The target offers this binder a mostly helical surface: a greasy strip of leucines and valines, with lysine, glutamate and arginine side chains around its edges. A binder here has to cover the nonpolar strip and also satisfy the charges beside it. The target is an XMAP215/Dis1/CLASP TOG domain-containing protein from Eumetazoa, and the binder is a nanobody, a single antibody domain that makes contact through three loops, CDR1, CDR2 and CDR3. Every structure here is computed, and every effect is read from how a structure prediction model scores the interface; nothing is measured.

Target sequence: MAEEVDFNKLPLEERVQHKVWKARVSGYEGCVKHFKTIDDENSNEFSKYVSLLKKFVVDSNAVAQEKGLDAVLTFVECASPTISGRY
Starting nanobody: QVQLVESGGGSVQPGESLRLSCQASGRILGIPTMAWYRQAPGKQRELVARISHSGRIKYGDSAWGRFTISRDNTRNTVYLQMTSLNVEDTAVYYCNGYAVILADTLEVEPYWGRGTQVTVSS

A model of the two together, with the target as the first chain:
């Protein structure tokens, strides 16, 4: 039985909240790519993740936690201050 | 406590170069954006250059083509290489950064250095 499912077929929002840490890594890496492709810093695509950002950096799995931090830093650099919760 | 410290300012003649450095220190998860601003006497503070953790760069109007911003993420340091300086570049140059800090909540706060004087005169 394969332990690694094709997590890339799941929505990003599901992957970053998944119970399997490898799915969360896939989600975080996907977020990094996704946030960089959004031209409008006020896009609602950023708003989907605001409430999740703390969980990214406190992920219980050390590998996932590093990837979660990458996603948070990318979010903050790409999204407007209004959406990121900072002035 | 987060602290930004600039260095490299000074007096030079027109046409000469200077390199500014700014190092961030403190309990920081990361710094998504670091920037240089400047303020000449009687003028508003203006963006000179901004660089993201991922390397995305934006230059202010007065800096385009003459100044280069870069950063070293492992040292939390940002640099501004200024070339072909002229009298109108005389200003106090400020380092700015947004730091991500984990306290009870995830916080993103701007921090400013004290500034470093750049003077260009004959």
């Amino acid at each position: 039985m394969a332990e690694e499912v094709d997590f890339n077929k799941l929505p990003l929002e599901e992957r970053v909240q998944h119970k399997v840490w490898k799915a969360r890594v896939s989600g975080y890496e996907g977020c990094v790519k996704h946030f960089k492709t959004i031209d409008d810093e006020n896009s609602n695509e950023f708003s989907k993740y605001v409430s999740l950002l703390k969980k990214f950096v406190v992920d219980s799995n050390a590998v996932a936690q590093e990837k979660g931090l990458d996603a948070v830093l990318t979010f903050v650099e790409c999204a407007s201050p209004t959406i990121s919760g900072r002035y | 406590q987060v602290q930004l410290v600039e260095s490299g300012g000074g007096s030079v003649q027109p046409g000469e170069s200077l390199r500014l450095s700014c190092q961030a220190s403190g309990r920081i998860l990361g710094i998504p954006t670091m920037a240089w601003y400047r303020q000449a006497p009687g003028k508003q503070r203006e963006l000179v250059a901004r660089i993201s953790h991922s390397g995305r760069i934006k230059y202010g109007d007065s800096a385009w083509g003459r100044f280069t911003i870069s950063r070293d993420n492992t040292r939390n340091t940002v640099y501004l290489q200024m070339t072909s300086l002229n009298v109108e570049d005389t200003a106090v140059y400020y380092c700015n950064g947004y730091a991500v800090i984990l306290a009870d909540t995830l916080e993103v706060e701007p921090y400013w250095g004290r500034g470093t004087q750049v003077t260009v005169s004959s």

Residues are numbered sequentially along each chain, not by an antibody scheme. In the starting model, the binder's P32 in CDR1 packs against the target's L73, V76 and E77. In CDR2, the binder's S52 and S54 hydrogen-bond to the target's E77, while H53 rests on L73. CDR3 does much of the rest: the binder's V100 meets the target's L73, L102 meets K54, L106 covers L53 and K54, V108 packs on V76 and R86, and P110 reaches Y87. The backbone of the binder's D104 also hydrogen-bonds to the target's K54. This design is the first reference, and each mutant is compared with the reference of the moment.

The first mutant joins two edits, S54Y in CDR2 and V108D in CDR3. In silico, the pair should lower affinity for the target. In the reference, S54 hydrogen-bonds to the target's E77, and V108 packs on V76 and R86; the mutant has no reliably placed interface to compare. Aspartate is charged where valine was greasy, which probably suits the target's V76 poorly, but the edits came together and the blame cannot be divided. The reference stays.

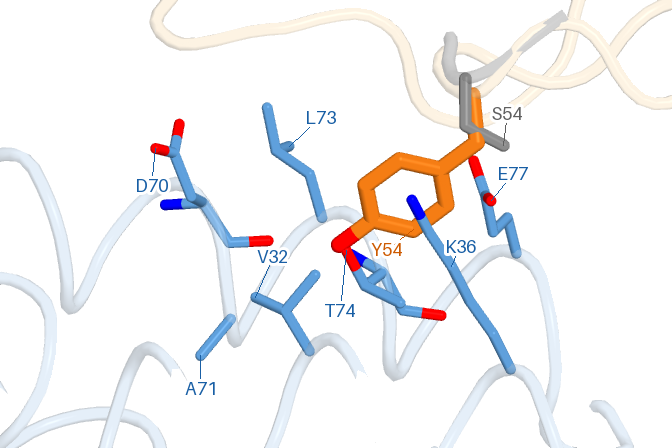
S54Y laid onto the earlier design's pose, with the old side chain in gray, the new one in orange and the target's V32, K36, D70, A71, L73, T74 and E77 in blue. Here and below, any dashes link polar atoms that lie close in one sampled model; some don't hold up in repeat predictions, and the text doesn't count them.

Next comes G30A, in CDR1. Per the model, binding after G30A, relative to the reference, moves downward. G30 makes only a marginal contact with the target's L73, and the mutant's pose is too uncertain to read. One added methyl group is a small change, and the contacts do not explain its cost. The reference is kept.

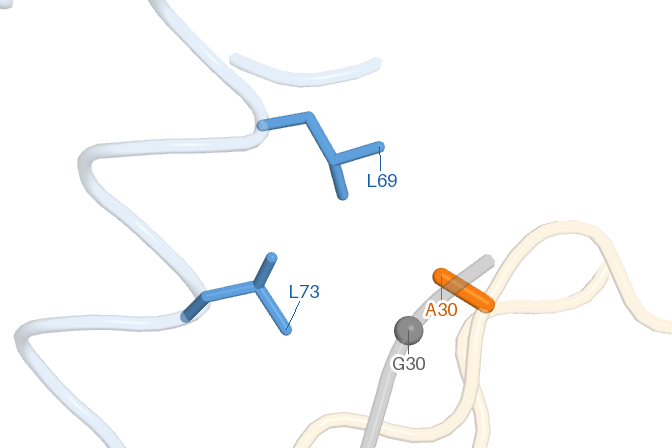
G30A, with the target's L69 and L73.

The next mutant pairs P32L in CDR1 with V108L in CDR3. Basically, this pair pushes predicted binding downward. P32 had packed on the target's L73, V76 and E77, and V108 on V76 and R86; neither leucine is placed with confidence. Both replacements are still nonpolar but bulkier, so crowding is a possible reason, though the pair does not show which edit matters. The reference does not change.

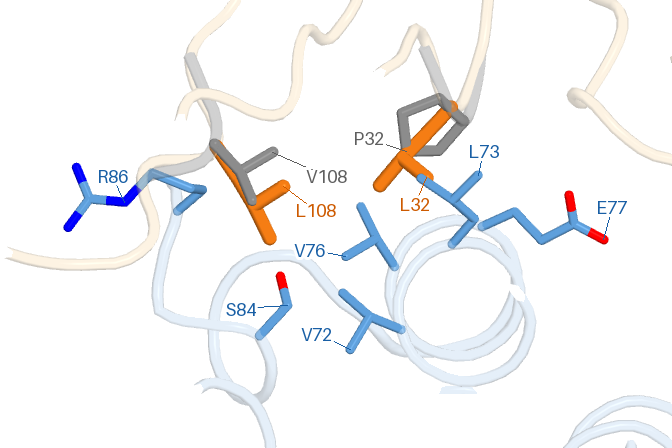
P32L and V108L laid onto the earlier design's pose, with the target's V72, L73, V76, E77, S84 and R86.

S54T now tests the CDR2 serine on its own. When S54T is introduced into the reference, predicted binding to the target is left essentially unchanged. The hydrogen bond to the target's E77 survives, and T54 also packs on K36 and E77, while the binder's P32 loses its packing on E77. Threonine keeps serine's hydroxyl, which probably explains why the swap is tolerated. The mutant is not carried forward.

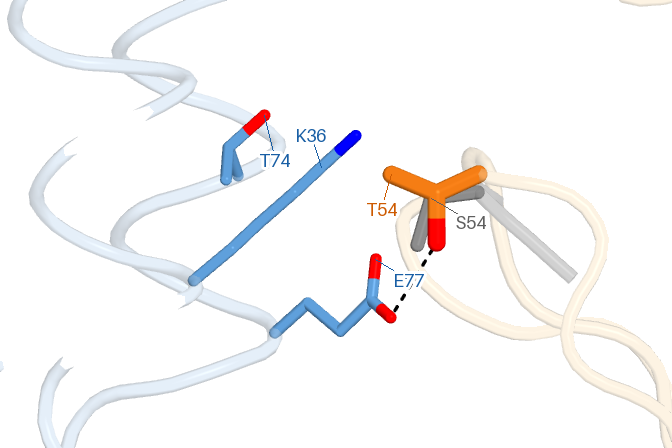
S54T, with the target's K36, T74 and E77.

L102Q changes a CDR3 leucine to a polar side chain of similar size. In silico, L102Q should lower affinity for the target. The leucine packs on the target's K54, and the glutamine has no dependable position. The likely reason is polarity: glutamine is a poorer partner for the nonpolar part of a lysine side chain. The reference stays.

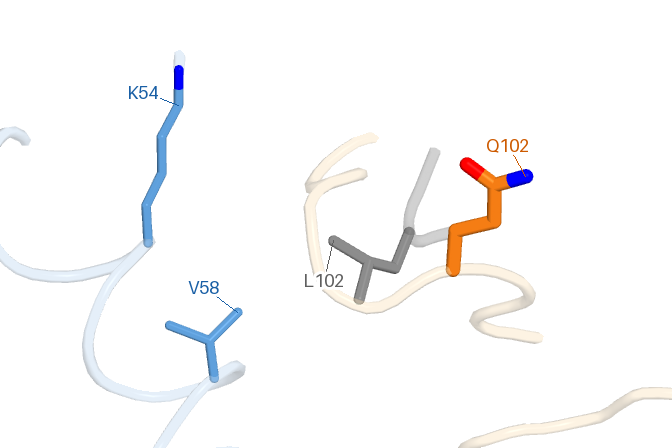
L102Q, with the target's K54 and V58.

I31E puts a negative charge in CDR1. Per the model, binding after I31E, relative to the reference, moves downward. I31 only grazes the target's L73, and no trustworthy pose remains after the edit. Swapping a greasy side chain for a charged one near a leucine is plausibly unfavorable, although so slight a contact is thin evidence. The reference holds.

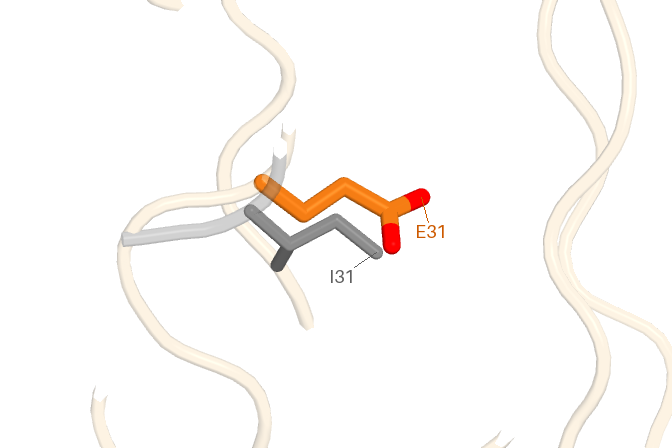
I31E, with no target residue close enough to be drawn.

P32F returns to the CDR1 proline with an aromatic ring. Basically, P32F pushes predicted binding downward. The proline's packing on the target's L73, V76 and E77 gives way to an interface the model cannot settle. Phenylalanine is nonpolar but much larger, so size is again the likely problem. The reference is unchanged.

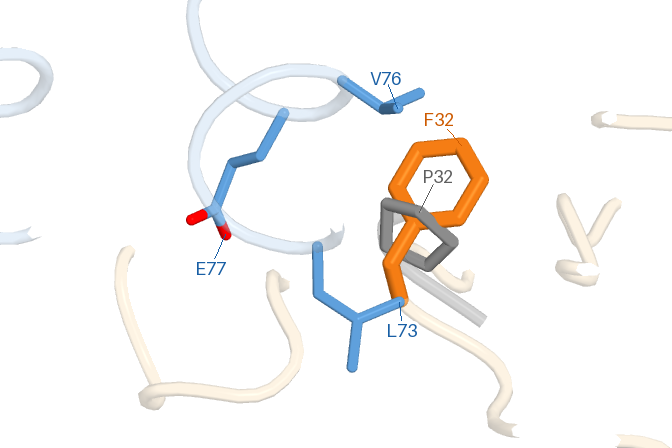
P32F, with the target's L73, V76 and E77.

A103G trims a CDR3 residue to glycine. When A103G is introduced into the reference, predicted binding to the target is improved. A103 has no steady contact with the target, and G103 gains only a faint one with K54. That is too little to account for the gain; a more flexible loop is possible, but the contacts do not show it. This mutant becomes the new reference.

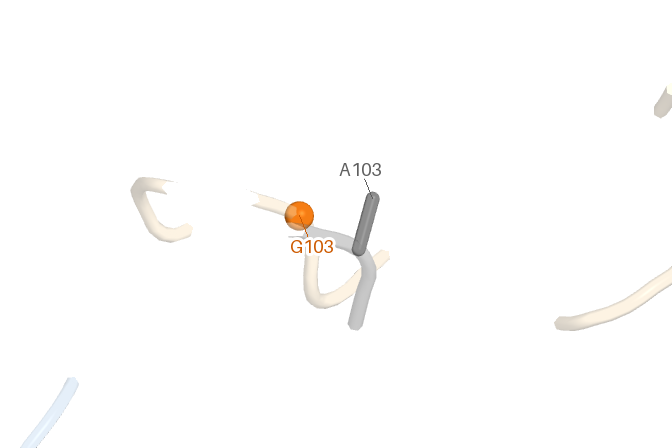
A103G, with no target residue close enough to be drawn.

Two CDR3 edits follow together, L106Y and V108T. In silico, the pair should lower affinity for the target by a large margin. In the new reference, L106 packs on the target's L53, K54 and V72, and V108 on V76; the mutant keeps no confident version of either contact. Both edits add a hydroxyl group where the target is largely nonpolar, which may be part of the cost, but their shares cannot be separated. The reference remains the A103G design.

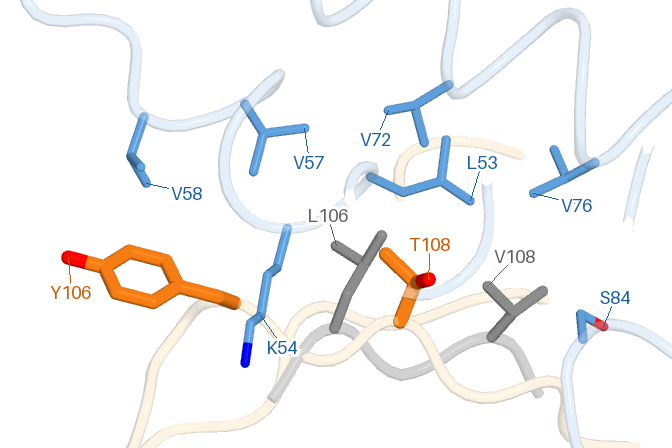
L106Y and V108T, with the target's L53, K54, V57, V58, V72, V76 and S84.

P32N tries a polar side chain at the CDR1 position. Per the model, binding after P32N, relative to the reference, moves downward. P32 touches the target's L73, V76 and E77, and the asparagine's placement is unclear. Its polar amide probably suits the target's L73 and V76 less well than a nonpolar group does. The reference is kept.

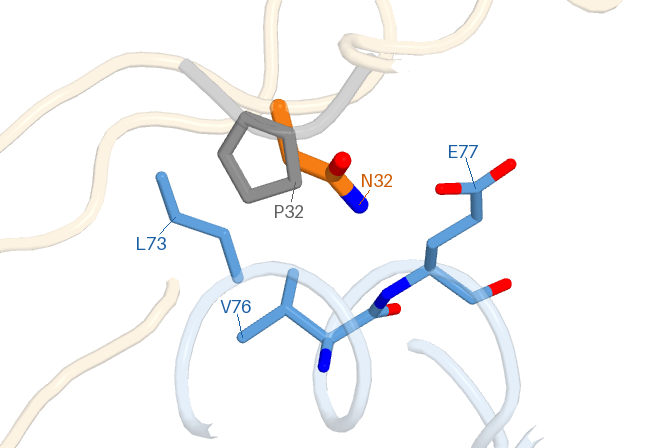
P32N, with the target's L73, V76 and E77.

D104N removes a negative charge from CDR3. Basically, D104N pushes predicted binding nowhere. Before and after, the binder's backbone at 104 hydrogen-bonds to the target's K54. Since that bond does not come from the side chain, its survival probably explains the neutral result. The mutant is not adopted.

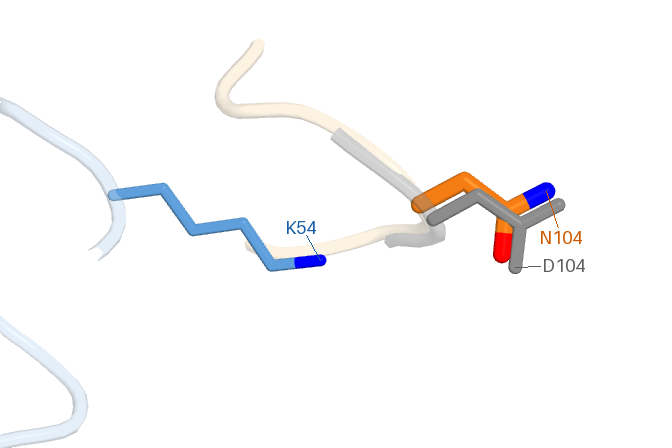
D104N, with the target's K54.

P32L now appears alone. When P32L is introduced into the reference, predicted binding to the target is greatly weakened. The proline's contacts with the target's L73, V76 and E77 are replaced by no pose worth trusting. Leucine is as greasy as the site seems to want, so its extra bulk is the likelier fault. The reference stands.

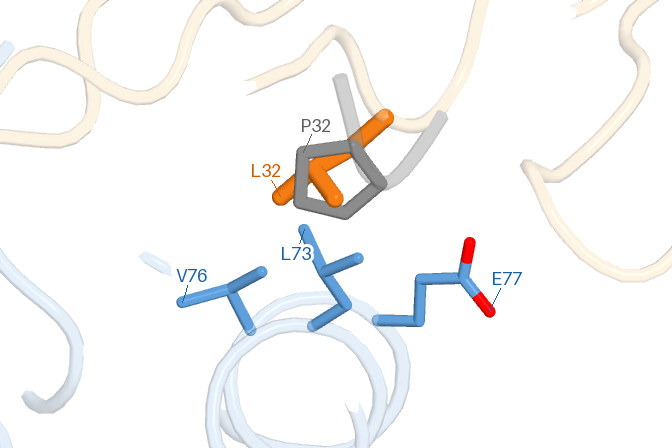
P32L, with the target's L73, V76 and E77.

The next mutant combines P32A in CDR1 with P110D in CDR3. In silico, the pair should raise affinity for the target. A32 still packs on V76 and E77 but gives up L73, while position 110 has no steady target contact before or after. Around the target's E77, the contacts are reshuffled: the binder's T33 and H53 gain backbone hydrogen bonds to it, S52 loses its hydrogen bond and R56 loses a salt bridge. Alanine's smaller size may permit this, but the pair leaves the credit open. This mutant becomes the reference.

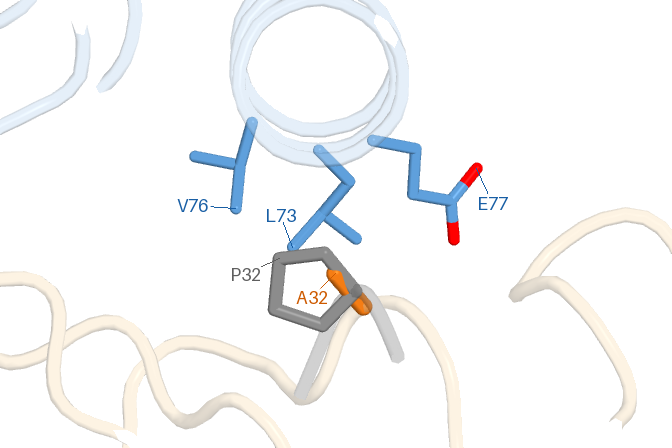
P32A, with the target's L73, V76 and E77.

L102G and G103L come as a pair in CDR3. Per the model, binding after this pair of edits, relative to the reference, moves downward. L102 had packed on the target's K54; G102 has no steady contact, and L103 only brushes V58. Glycine has no side chain with which to cover the lysine, a likely part of the loss, although the edits are not separated. The reference is retained.

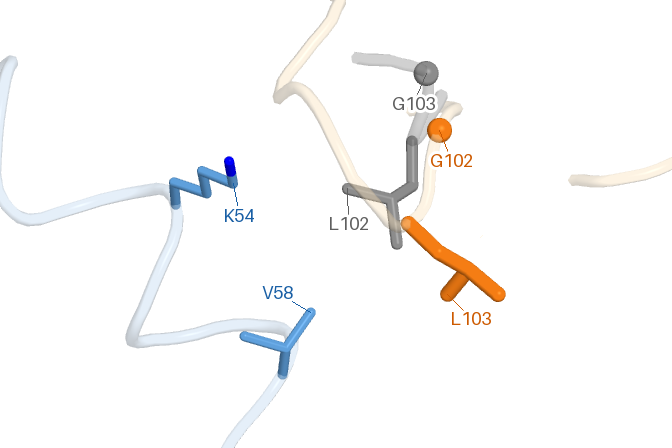
L102G and G103L, with the target's K54 and V58.

L102Y and V108S also arrive together. Basically, this pair pushes predicted binding nowhere. Y102 packs on the target's K54, V57 and V58, more than L102 did. S108 gives up packing on V76 and R86 but forms hydrogen bonds with S84, G85 and Y87. Gains in aromatic packing and polar contact may be offsetting the lost nonpolar packing, though that is only an inference. The reference does not move.

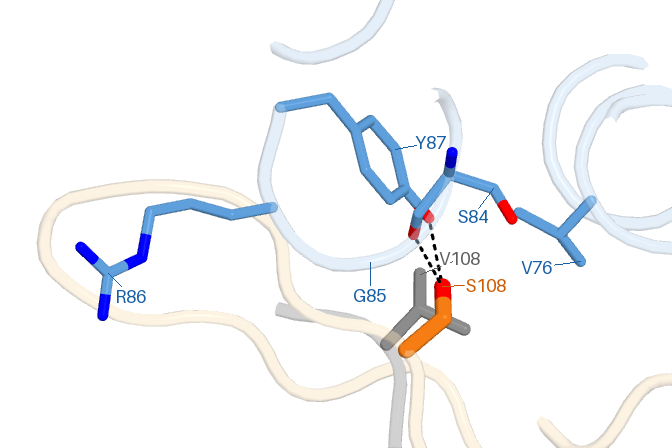
V108S, with the target's V76, S84, G85, R86 and Y87.

Y98T shortens a CDR3 aromatic. When Y98T is introduced into the reference, predicted binding to the target is improved. Both the tyrosine and the threonine pack on the target's R86, so the listed contact does not explain the gain. The smaller side chain may simply fit with less strain. This mutant becomes the reference.

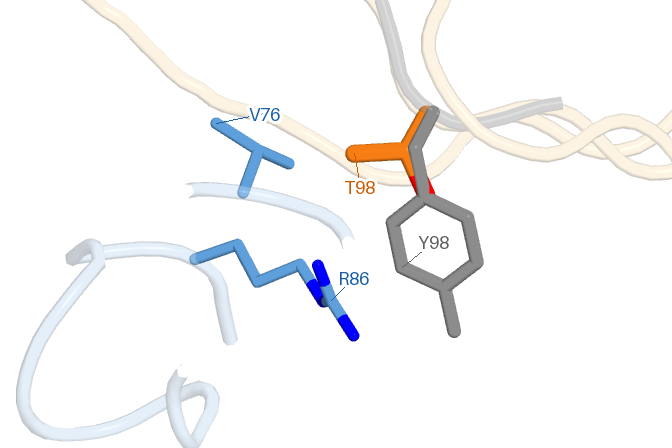
Y98T, with the target's V76 and R86.

A32P restores the original CDR1 proline in the current reference. In silico, A32P should lower affinity for the target. The proline regains L73 alongside V76 and E77, and the binder's S52 and S54 again hydrogen-bond to the target's E77. In exchange, T33 and H53 lose their backbone hydrogen bonds to that glutamate. The larger residue probably disfavors the arrangement that alanine allows, even though it touches more of the target. The reference stays.

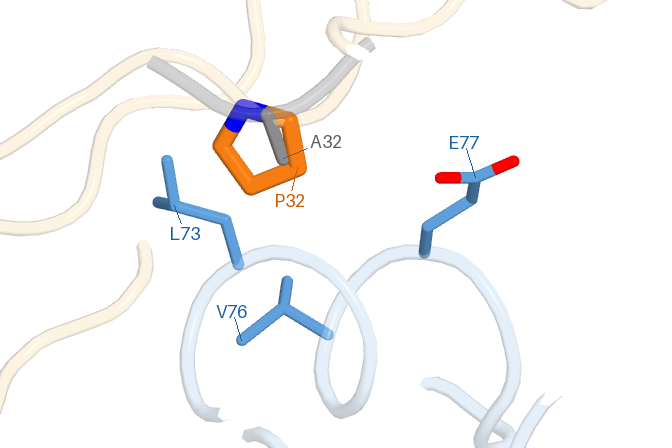
A32P, with the target's L73, V76 and E77.

The best design overall is therefore the Y98T mutant, which carries P32A, Y98T, A103G and P110D relative to the start. It is predicted to bind far better than the starting design, and its modelled interface is confident.

Final nanobody: QVQLVESGGGSVQPGESLRLSCQASGRILGIATMAWYRQAPGKQRELVARISHSGRIKYGDSAWGRFTISRDNTRNTVYLQMTSLNVEDTAVYYCNGTAVILGDTLEVEDYWGRGTQVTVSS

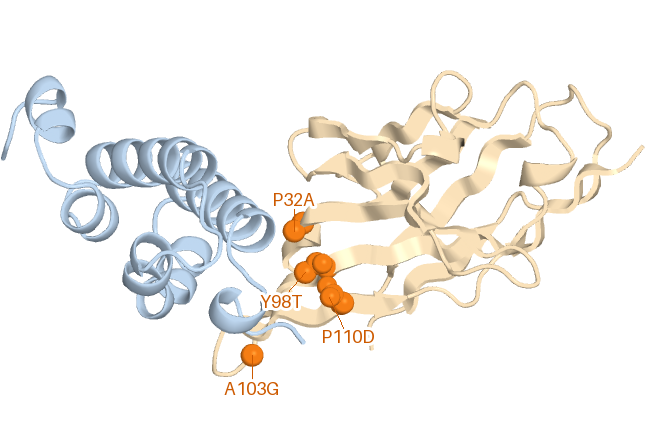
The whole final complex, with the target in pale blue, the binder in pale orange and the side chains that differ from the start as orange spheres.

What does this target want from a binder? The predictions favor a nonpolar CDR3 set against the target's helices. In the final model, the binder's L106 packs on L53, K54, V57 and V72, L102 on K54 and V58, V100 on L73, and V108 on V76 and R86. At 102, they favor a side chain with nonpolar reach: glutamine loses, and glycine loses in a pair, while tyrosine is tolerated in a pair. At 106, leucine is the safer choice, since tyrosine was tried only beside V108T, with a large predicted loss. Position 108 was never edited alone; serine is tolerated in one pair, while aspartate, leucine and threonine each sit in a losing pair.

At 32, the predictions favor something small and nonpolar. Alanine beats proline when the two are compared directly in the later design, while leucine, phenylalanine and asparagine all fall short of proline in the earlier ones. The target's E77 wants hydrogen-bonding partners, supplied in the final model by the backbone of T33 and by H53. Serine and threonine perform alike at 54. At 104 the backbone bond to K54 appears to matter more than the side chain's charge.

Some gains remain harder to explain. G103 and T98 are favored without a clear contact to credit, and P110D was never tested apart from P32A, though in the final model D110 forms a salt bridge with the target's R86. The binder's R56 now lies near the target's K36, a like-charge pairing worth avoiding in further designs. The broader lesson is to keep the greasy contacts greasy, keep position 32 small, and not assume that more contacts mean better predicted binding.